# A nanobody against the strands of a THUMP-like domain

How do you get a grip on a set of beta strands? Their exposed backbone calls for precisely placed hydrogen bonds, while their side chains, at this site, put greasy and charged groups next to one another. That was the problem posed by our target, a THUMP-like domain-containing protein from Actinomycetes.

The target sequence was: MAQREARLPWARRFVVTEAMPFNVKRLRAALRDRGVGRLTVKKRGVSIEPDQLRRQLRLKGDASATCVLTRAGSTQVALLVSGP

The starting nanobody was: QVQLVESGGGLVQAGGSLRLSCAVSGRTSSIFIVGWFRQAPGKEREFVAGILVDSGFTYVADSAKGRFTISRDNAKNSVYLQMDSLKPEDTALYYCAAIVGVRHAILITPESYDYWGQGTQVTVSS

Modelled complex:
Amino acid sequence: MAQREARLPWARRFVVTEAMPFNVKRLRAALRDRGVGRLTVKKRGVSIEPDQLRRQLRLKGDASATCVLTRAGSTQVALLVSGP
Amino acid sequence: QVQLVESGGGLVQAGGSLRLSCAVSGRTSSIFIVGWFRQAPGKEREFVAGILVDSGFTYVADSAKGRFTISRDNAKNSVYLQMDSLKPEDTALYYCAAIVGVRHAILITPESYDYWGQGTQVTVSS
């Protein structure tokens, strides 16, 4: 079933605000599902290196996204924020 | 077990300001995110703004961008929504809601939130 590209929900997946426990494989999967190839990384209160993370993610695609890396207690958290 | 109580709603003229408060009690250390939603008559609840309680990181909906600011006061276990430049279309029942525990969640959908307040009415007259 080749559904026409859903303009509202599918296109908005590239900018949907979402939170997850930080995990490289999970973050890669989420970004690739959205077609993200260019990632801006912002961080607050974590020691993760953005350039190293981008190399580990090995992203492919035409879309852009912003990811915020932060903490909730002892747990590192990744946020996918709205807008390229 | 988390309880949320909103206050600060009221009647205000267009262009005016209001500050909503969300008092949080119970197991507050387990709270991951607090969000504000609103519901106008005949419409679904829509996301307004959210904050990660521990880090203070915030998000606002496009409709509120530049006009609304969400903040927290950990000493008072409270979250605030400062609403400036209010418009008649901001008229709604405003709810605060909480996500407990760090987990994978879509932050703009009401279904992700575990606990809800009763709501506070905001009415903006033209």

Every structure and every effect on binding that I describe was computed, and none was measured at the bench. Numbering runs sequentially along each chain, without an antibody scheme. A script chose the mutations, always in the binder, and built each candidate on the best design so far, which I call the template.

## The strand surface and its neighbouring loop

We began with Phe57Met in the binding loop CDR2 and Leu107Arg in CDR3, after which the predicted affinity was lower. Phe57 had rested on target Val68 and Leu79, and Leu107 had lain along target Thr17 to Ala19, bonding backbone to backbone with Thr17. The candidate could not be placed reliably, so its contacts offered no explanation.

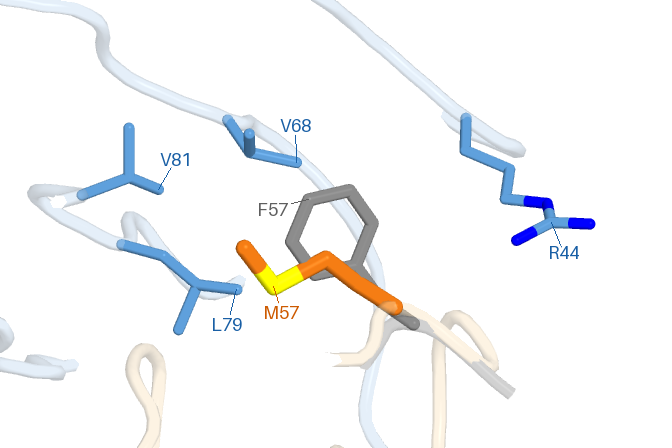
Phe57Met is shown with the old side chain in gray, the new one in orange, and target Arg44, Val68, Leu79 and Val81 in blue. Here and below, any dashes link polar atoms that lie close in one sampled model; the discussion ignores those that don't recur across predictions.

My guess, from the prediction, was that Tyr59Trp with Ala105Ser strengthened binding. In CDR2, Tyr59 had leaned on target Thr17, whereas tryptophan covered Val16 and hydrogen-bonded to its backbone. Ser105 kept alanine's backbone bond to target Ala19, and framework Lys65 reached target Arg13, though binder Leu52 left Leu79. Tryptophan's broad ring and NH group plausibly suited an exposed strand, but it was not tested alone. This candidate became the template.

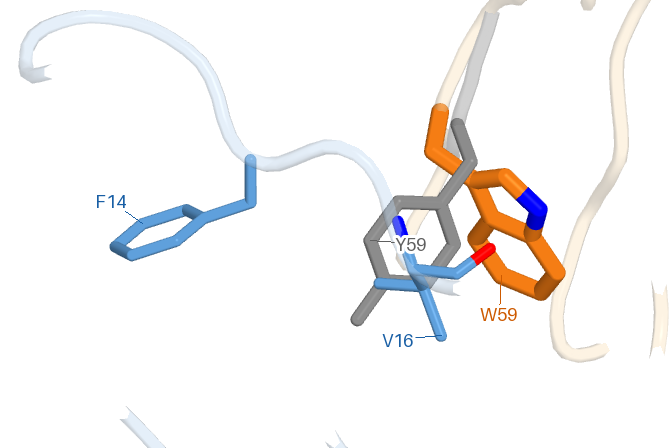
Tyr59Trp is shown beside target Phe14 and Val16, with the old binder laid onto the new pose.

For Phe57Val, Trp59Tyr, His104Pro and Ser105Leu, the computed verdict was a decline from the template. Val57 exchanged target Phe14 and Leu79 for Arg44 and Thr70, and Tyr59 returned to target Thr17. Proline, which has no hydrogen to donate, lost histidine's bond to target Glu18, while Leu105 preserved the backbone pairing. Any of the losses might have mattered.

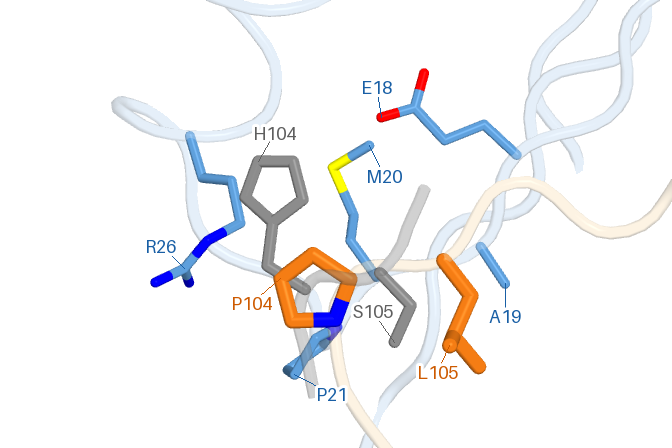
His104Pro and Ser105Leu appear with target Glu18, Ala19, Met20, Pro21 and Arg26.

After Asp54Gly and His104Ile, the predicted affinity was far lower. Asp54 had met a target loop, touching Ala72 and bonding to the Gly73 backbone, while His104 had bonded to target Glu18 beside Met20 and Arg26. Neither replacement could form side-chain hydrogen bonds, a possible cause, although no trustworthy complex emerged to check it against.

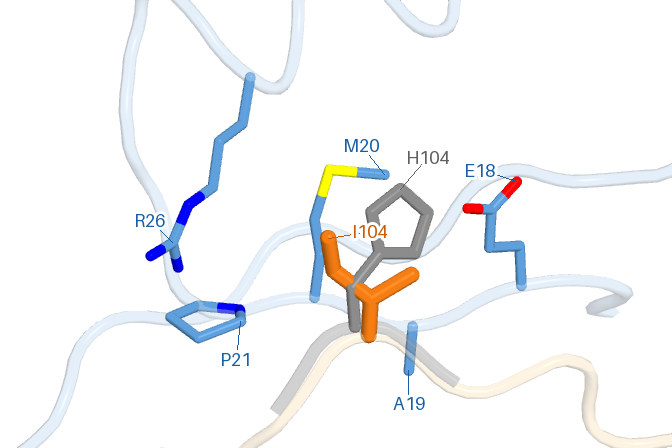
His104Ile appears with target Glu18, Ala19, Met20, Pro21 and Arg26.

My reading of the model was that Asp54Tyr with Arg103Phe greatly weakened binding. Tyr54 still touched the target loop but lacked the bond to Gly73, and position 103 only grazed the target with either residue. The binder shifted, losing the packing of Lys65 against target Arg13 and of His104 against target Glu18. Perhaps the loop could not accommodate a bulky ring in the original pose.

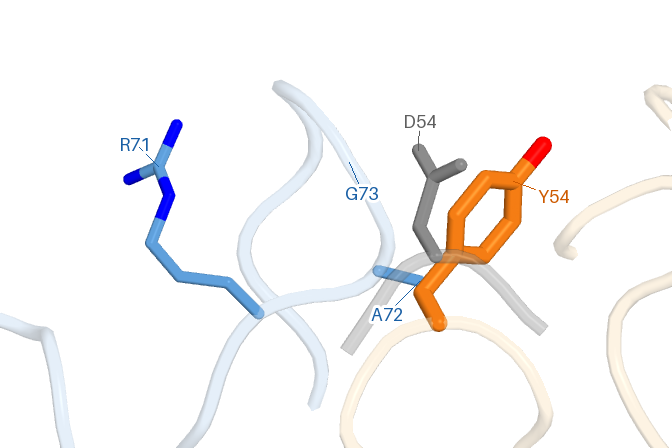
Asp54Tyr is drawn with target Arg71, Ala72 and Gly73.

## The backbone pairing along CDR3

Phe32Val with Leu107Gln brought no real departure from the template in computed affinity. In CDR1, valine gave up phenylalanine's contacts with target Ala19, Ala72 and Val77. Gln107 traded leucine's backbone bond with target Thr17 for a hydrogen bond to Glu18. Because the whole pose differed, this did not show that the old contacts were dispensable. The template stayed.

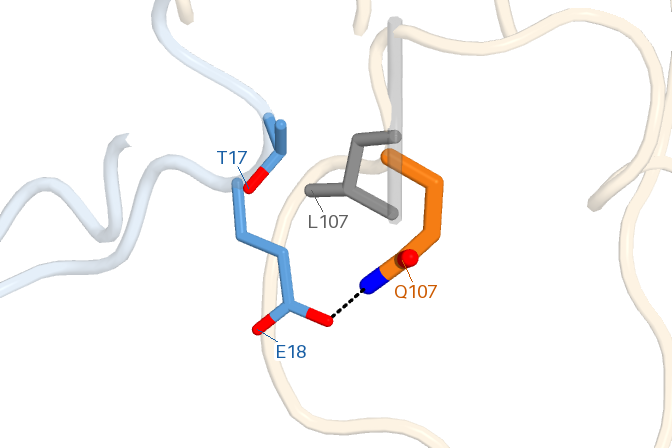
Leu107Gln is shown beside target Thr17 and Glu18, with the old binder laid onto the new pose.

After Ser55Ala and Leu107Val, the predicted affinity was higher. Position 55 remained at the fringe of the interface. Val107 let go of target Glu18 and Ala19 but kept Val16, Thr17 and the backbone bond, while binder Phe57 gained target Val16 and Trp59 gained Val15. Valine favors strand conformations and may have let its neighbours settle closer. Both mutations entered the template.

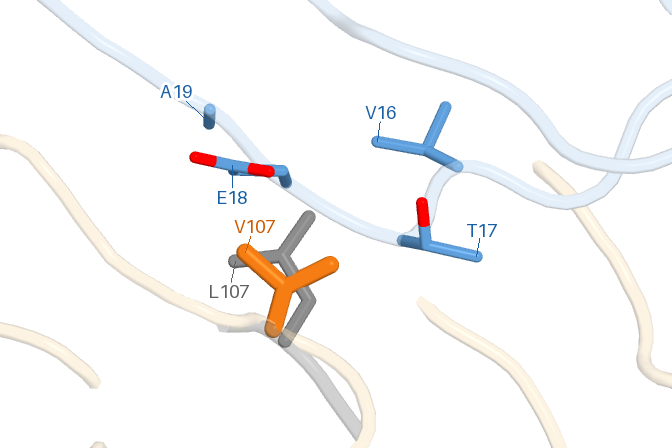
Leu107Val appears with target Val16, Thr17, Glu18 and Ala19.

Going by the prediction, I would guess that Ile106Ala with Val107Leu weakened binding. Leucine recovered its wider reach along the strand, but the short Ala106 lost isoleucine's contact with target Glu18, and binder Ile108 came away from target Thr17. Extra contact at one position apparently did not repay the losses on either side.

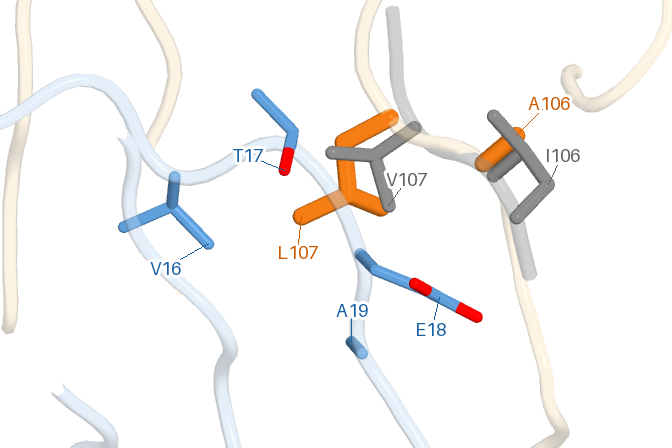
Val107Leu and Ile106Ala appear with target Val16, Thr17, Glu18 and Ala19.

The computed verdict on Trp59Leu with Ile106Leu was a steep decline. Leu106 still touched target Glu18, but Leu59 moved from target Val15 and Val16 to Thr17 and Leu79, forfeiting the hydrogen bond. Binder Phe57 and Val107 also left Val16. I suspect that uncovering this patch outweighed a new bond from the Ala55 backbone to target Arg44.

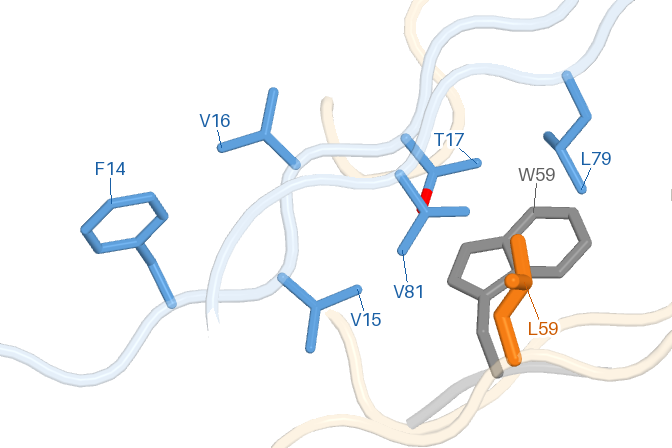
Trp59Leu is drawn with target Phe14 through Thr17, Leu79 and Val81.

After Ser105Arg and Ile108Leu, the modelled affinity was far lower. Arg105 formed salt bridges with target Glu18 and Asp33, but the backbone pairing slipped by one residue: target Ala19 now paired with binder position 106, and Thr17 with 108. Trp59 lost its hydrogen bond to target Val16, as did His104 to Glu18. The salt bridges seemed to come at the price of the loop's alignment.

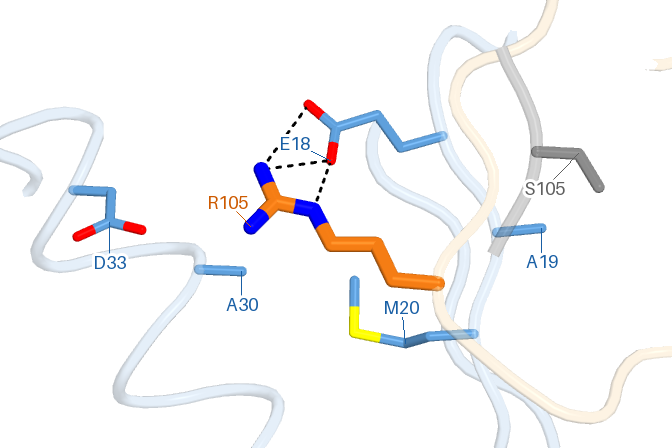
Ser105Arg is shown with target Glu18, Ala19, Met20, Ala30 and Asp33, the old binder laid onto the new pose.

I took the prediction to mean that Val107Lys with Ile108Pro weakened binding sharply. Lys107 touched target Glu18 but lacked valine's backbone bond to Thr17, and Pro108 only skimmed the strand where isoleucine had rested. Trp59 lost its hydrogen bond too. Proline's constrained backbone fits strands poorly and may have disturbed the pairing.

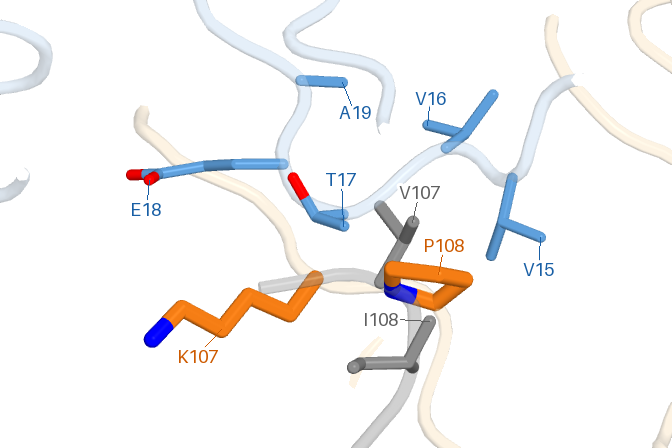
Val107Lys and Ile108Pro appear with target Val15 through Ala19.

## The ring contacts around the paired strand

For Phe32Lys, Val102Phe, Arg103Lys and His104Val, computed affinity fell far below the template's. Phe32 had occupied a nonpolar patch, Val102 had touched target Pro21 and Thr75, and His104 had bonded to target Glu18 and Arg26, with Arg103 peripheral. Adding charge at the patch and removing histidine's bonds both looked costly, but the new placement was too uncertain to tell.

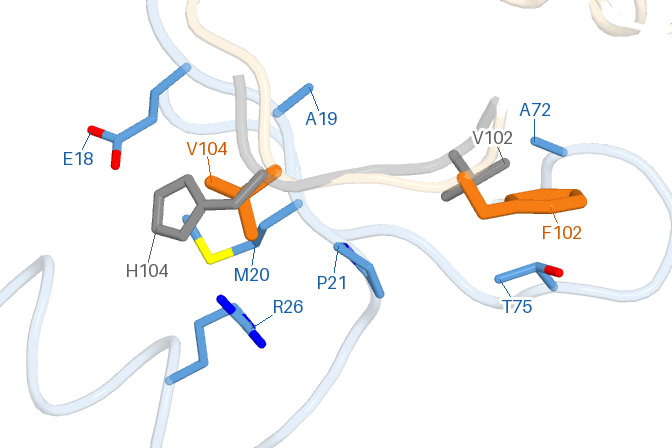
His104Val and Val102Phe are laid onto the earlier pose, beside target Glu18 through Pro21, Arg26, Ala72 and Thr75.

After Leu52Phe and Phe57Tyr, both in CDR2, the predicted affinity was much lower. Phe52 pressed against target Thr70, Arg71 and Ala72, which leucine had merely brushed. Tyr57 kept target Val68 but left Trp10, Ala11, Val16 and Leu79 for Arg44 and Thr70. Enlarging both side chains may have crowded the loop, though the contacts did not settle this.

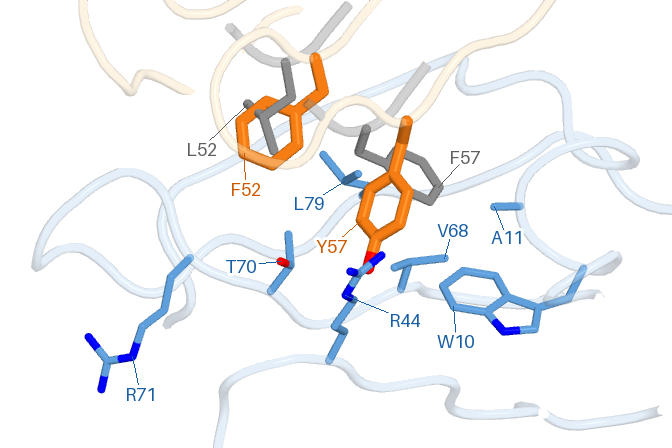
Phe57Tyr and Leu52Phe appear with target Trp10, Ala11, Arg44, Val68, Thr70, Arg71 and Leu79.

My guess from the model was that Trp59Phe with Ile108His greatly weakened binding. Phe59 found no lasting contact where tryptophan had covered target Val15 and Val16, and His108 hardly reached isoleucine's partner, target Thr17. Binder Phe57 also slipped off Val16. In this combination, a smaller ring with no hydrogen-bond donor seemed a poor substitute.

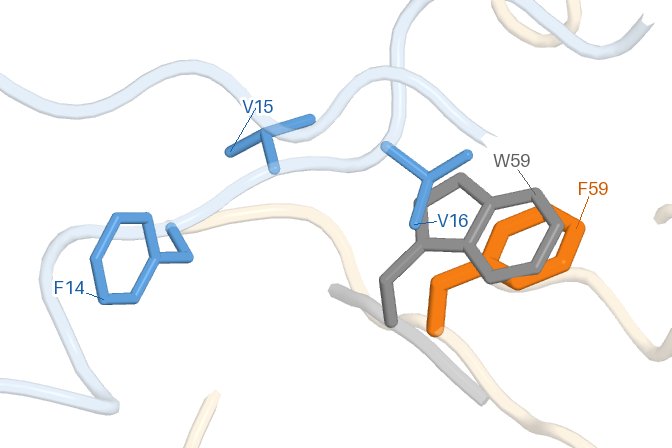
Trp59Phe is drawn with target Phe14, Val15 and Val16.

The computed assessment of Thr58Ser, Trp59Phe, Arg103Asp and Val107Gln was a large decline. Thr58 and Arg103 had made little or no contact, whereas Trp59 and Val107 had both bonded to the target backbone. That made the latter pair my suspects, but without a dependable structure I could not divide the blame.

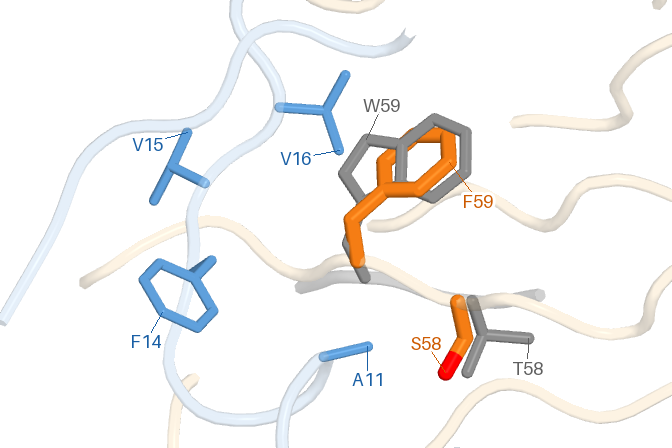
Trp59Phe and Thr58Ser appear with target Ala11, Phe14, Val15 and Val16.

## The side chains facing CDR2 and CDR3

After Ala55Asp, Phe57Met, Ser105Ala and Ile106Lys, the predicted affinity was higher. Where alanine had scarcely made contact, Asp55 formed a salt bridge with target Arg44 and a hydrogen bond with Thr70. Lys106 turned a nonpolar contact with target Glu18 into a salt bridge. The flexible Met57 kept target Val68 and Leu79 and added Arg44, giving up Trp10, Ala11 and Val16, while Ala105 preserved the backbone bond to target Ala19. Matching charges without shifting the strand pairing was a likely benefit, though no mutation was isolated. All four joined the template.

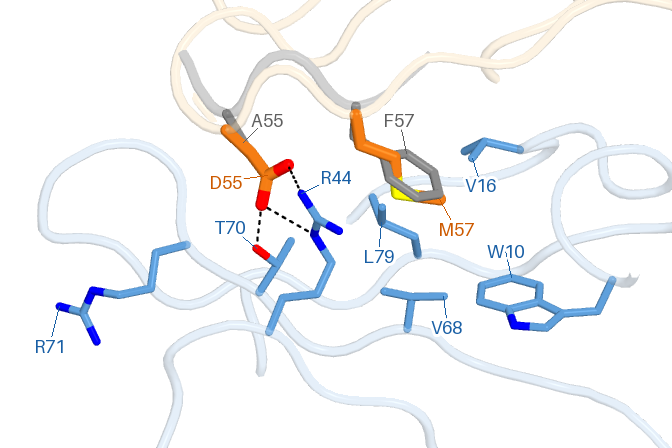
Phe57Met and Ala55Asp appear with target Trp10, Val16, Arg44, Val68, Thr70, Arg71 and Leu79.

As I read the prediction, Trp59Tyr with His104Val weakened binding severely. Tyr59 retained target Val16 but not Val15. Val104 still met target Met20 and Arg26 but could not hydrogen-bond to Glu18, and framework Lys65 detached from target Arg13. Each smaller replacement appeared to do only part of its predecessor's job.

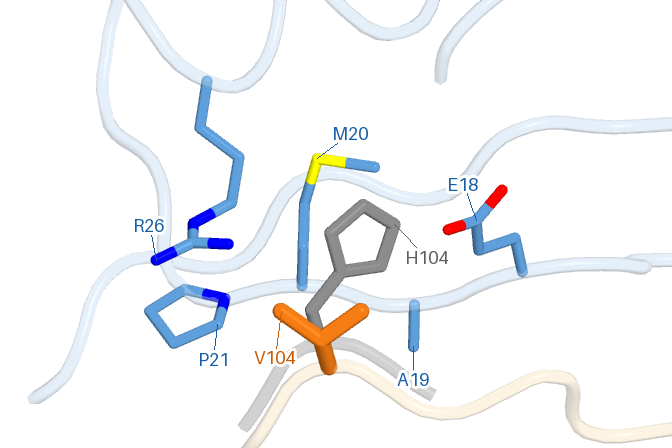
His104Val is drawn with target Glu18, Ala19, Met20, Pro21 and Arg26.

For Trp59Tyr, Ala105Val, Val107Leu and Ile108Thr, the computed verdict was a steep drop from the template. Val105 and Leu107 kept their backbone bonds, but Tyr59 again missed target Val15, and the side chains at 107 and 108 no longer rested against target Thr17. Backbone pairing apparently needed close packing around it.

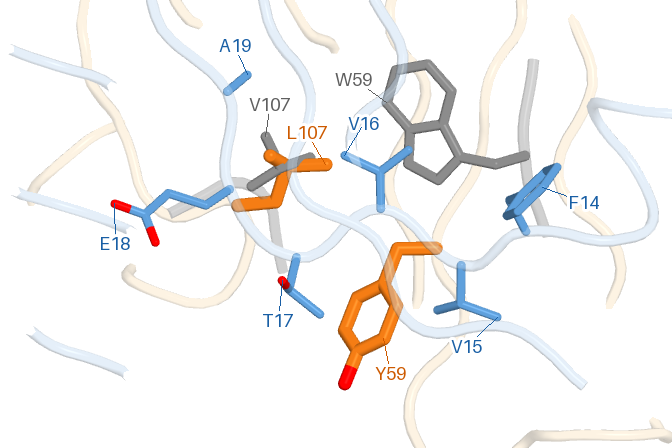
Val107Leu and Trp59Tyr appear with target Phe14 through Ala19.

## The interface as a whole

The best design was the template that introduced Asp55 and Lys106. Relative to the start, it carried Ser55Asp, Phe57Met, Tyr59Trp, Ile106Lys and Leu107Val, and it was predicted to bind far better, with a confidently modelled interface.

Its sequence was: QVQLVESGGGLVQAGGSLRLSCAVSGRTSSIFIVGWFRQAPGKEREFVAGILVDDGMTWVADSAKGRFTISRDNAKNSVYLQMDSLKPEDTALYYCAAIVGVRHAKVITPESYDYWGQGTQVTVSS

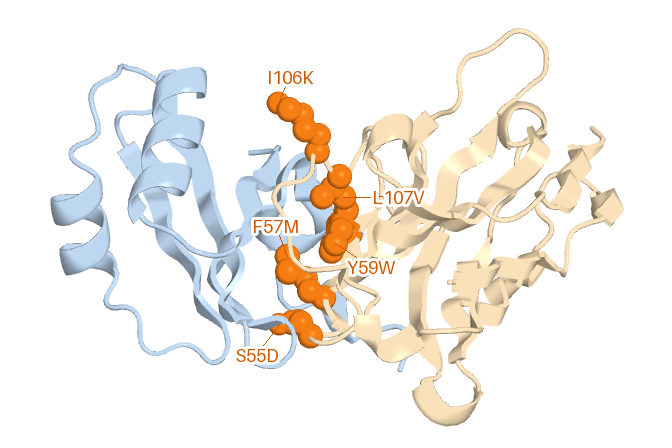
The whole final complex shows the target in pale blue, the binder in pale orange, and side chains that differ from the start as orange spheres.

So what did this target want? Mutations always came in groups, so each preference is an inference. The predictions favored a CDR3 paired with the target strand, with a small residue at 105 opposite Ala19, and valine at 107 and isoleucine at 108 against Thr17. They favored Trp59 over target Val15 and Val16, His104 bonded to target Glu18, and Asp54 at the target's Gly73 backbone.

Around that core, they favored complementary charges, with Asp55 facing target Arg44 and Lys106 facing target Glu18, and a nonpolar methionine or phenylalanine at 57 over target Val68 and Leu79. Binder Phe32 and Val102, with framework Phe47 and Lys65, completed the interface.

The predictions argued against replacing Asp54, Trp59, His104 or Ile108, since every candidate that did so fared worse, and against enlarging positions 52 and 57 together. They favored new salt bridges only where the backbone pairing stayed in register.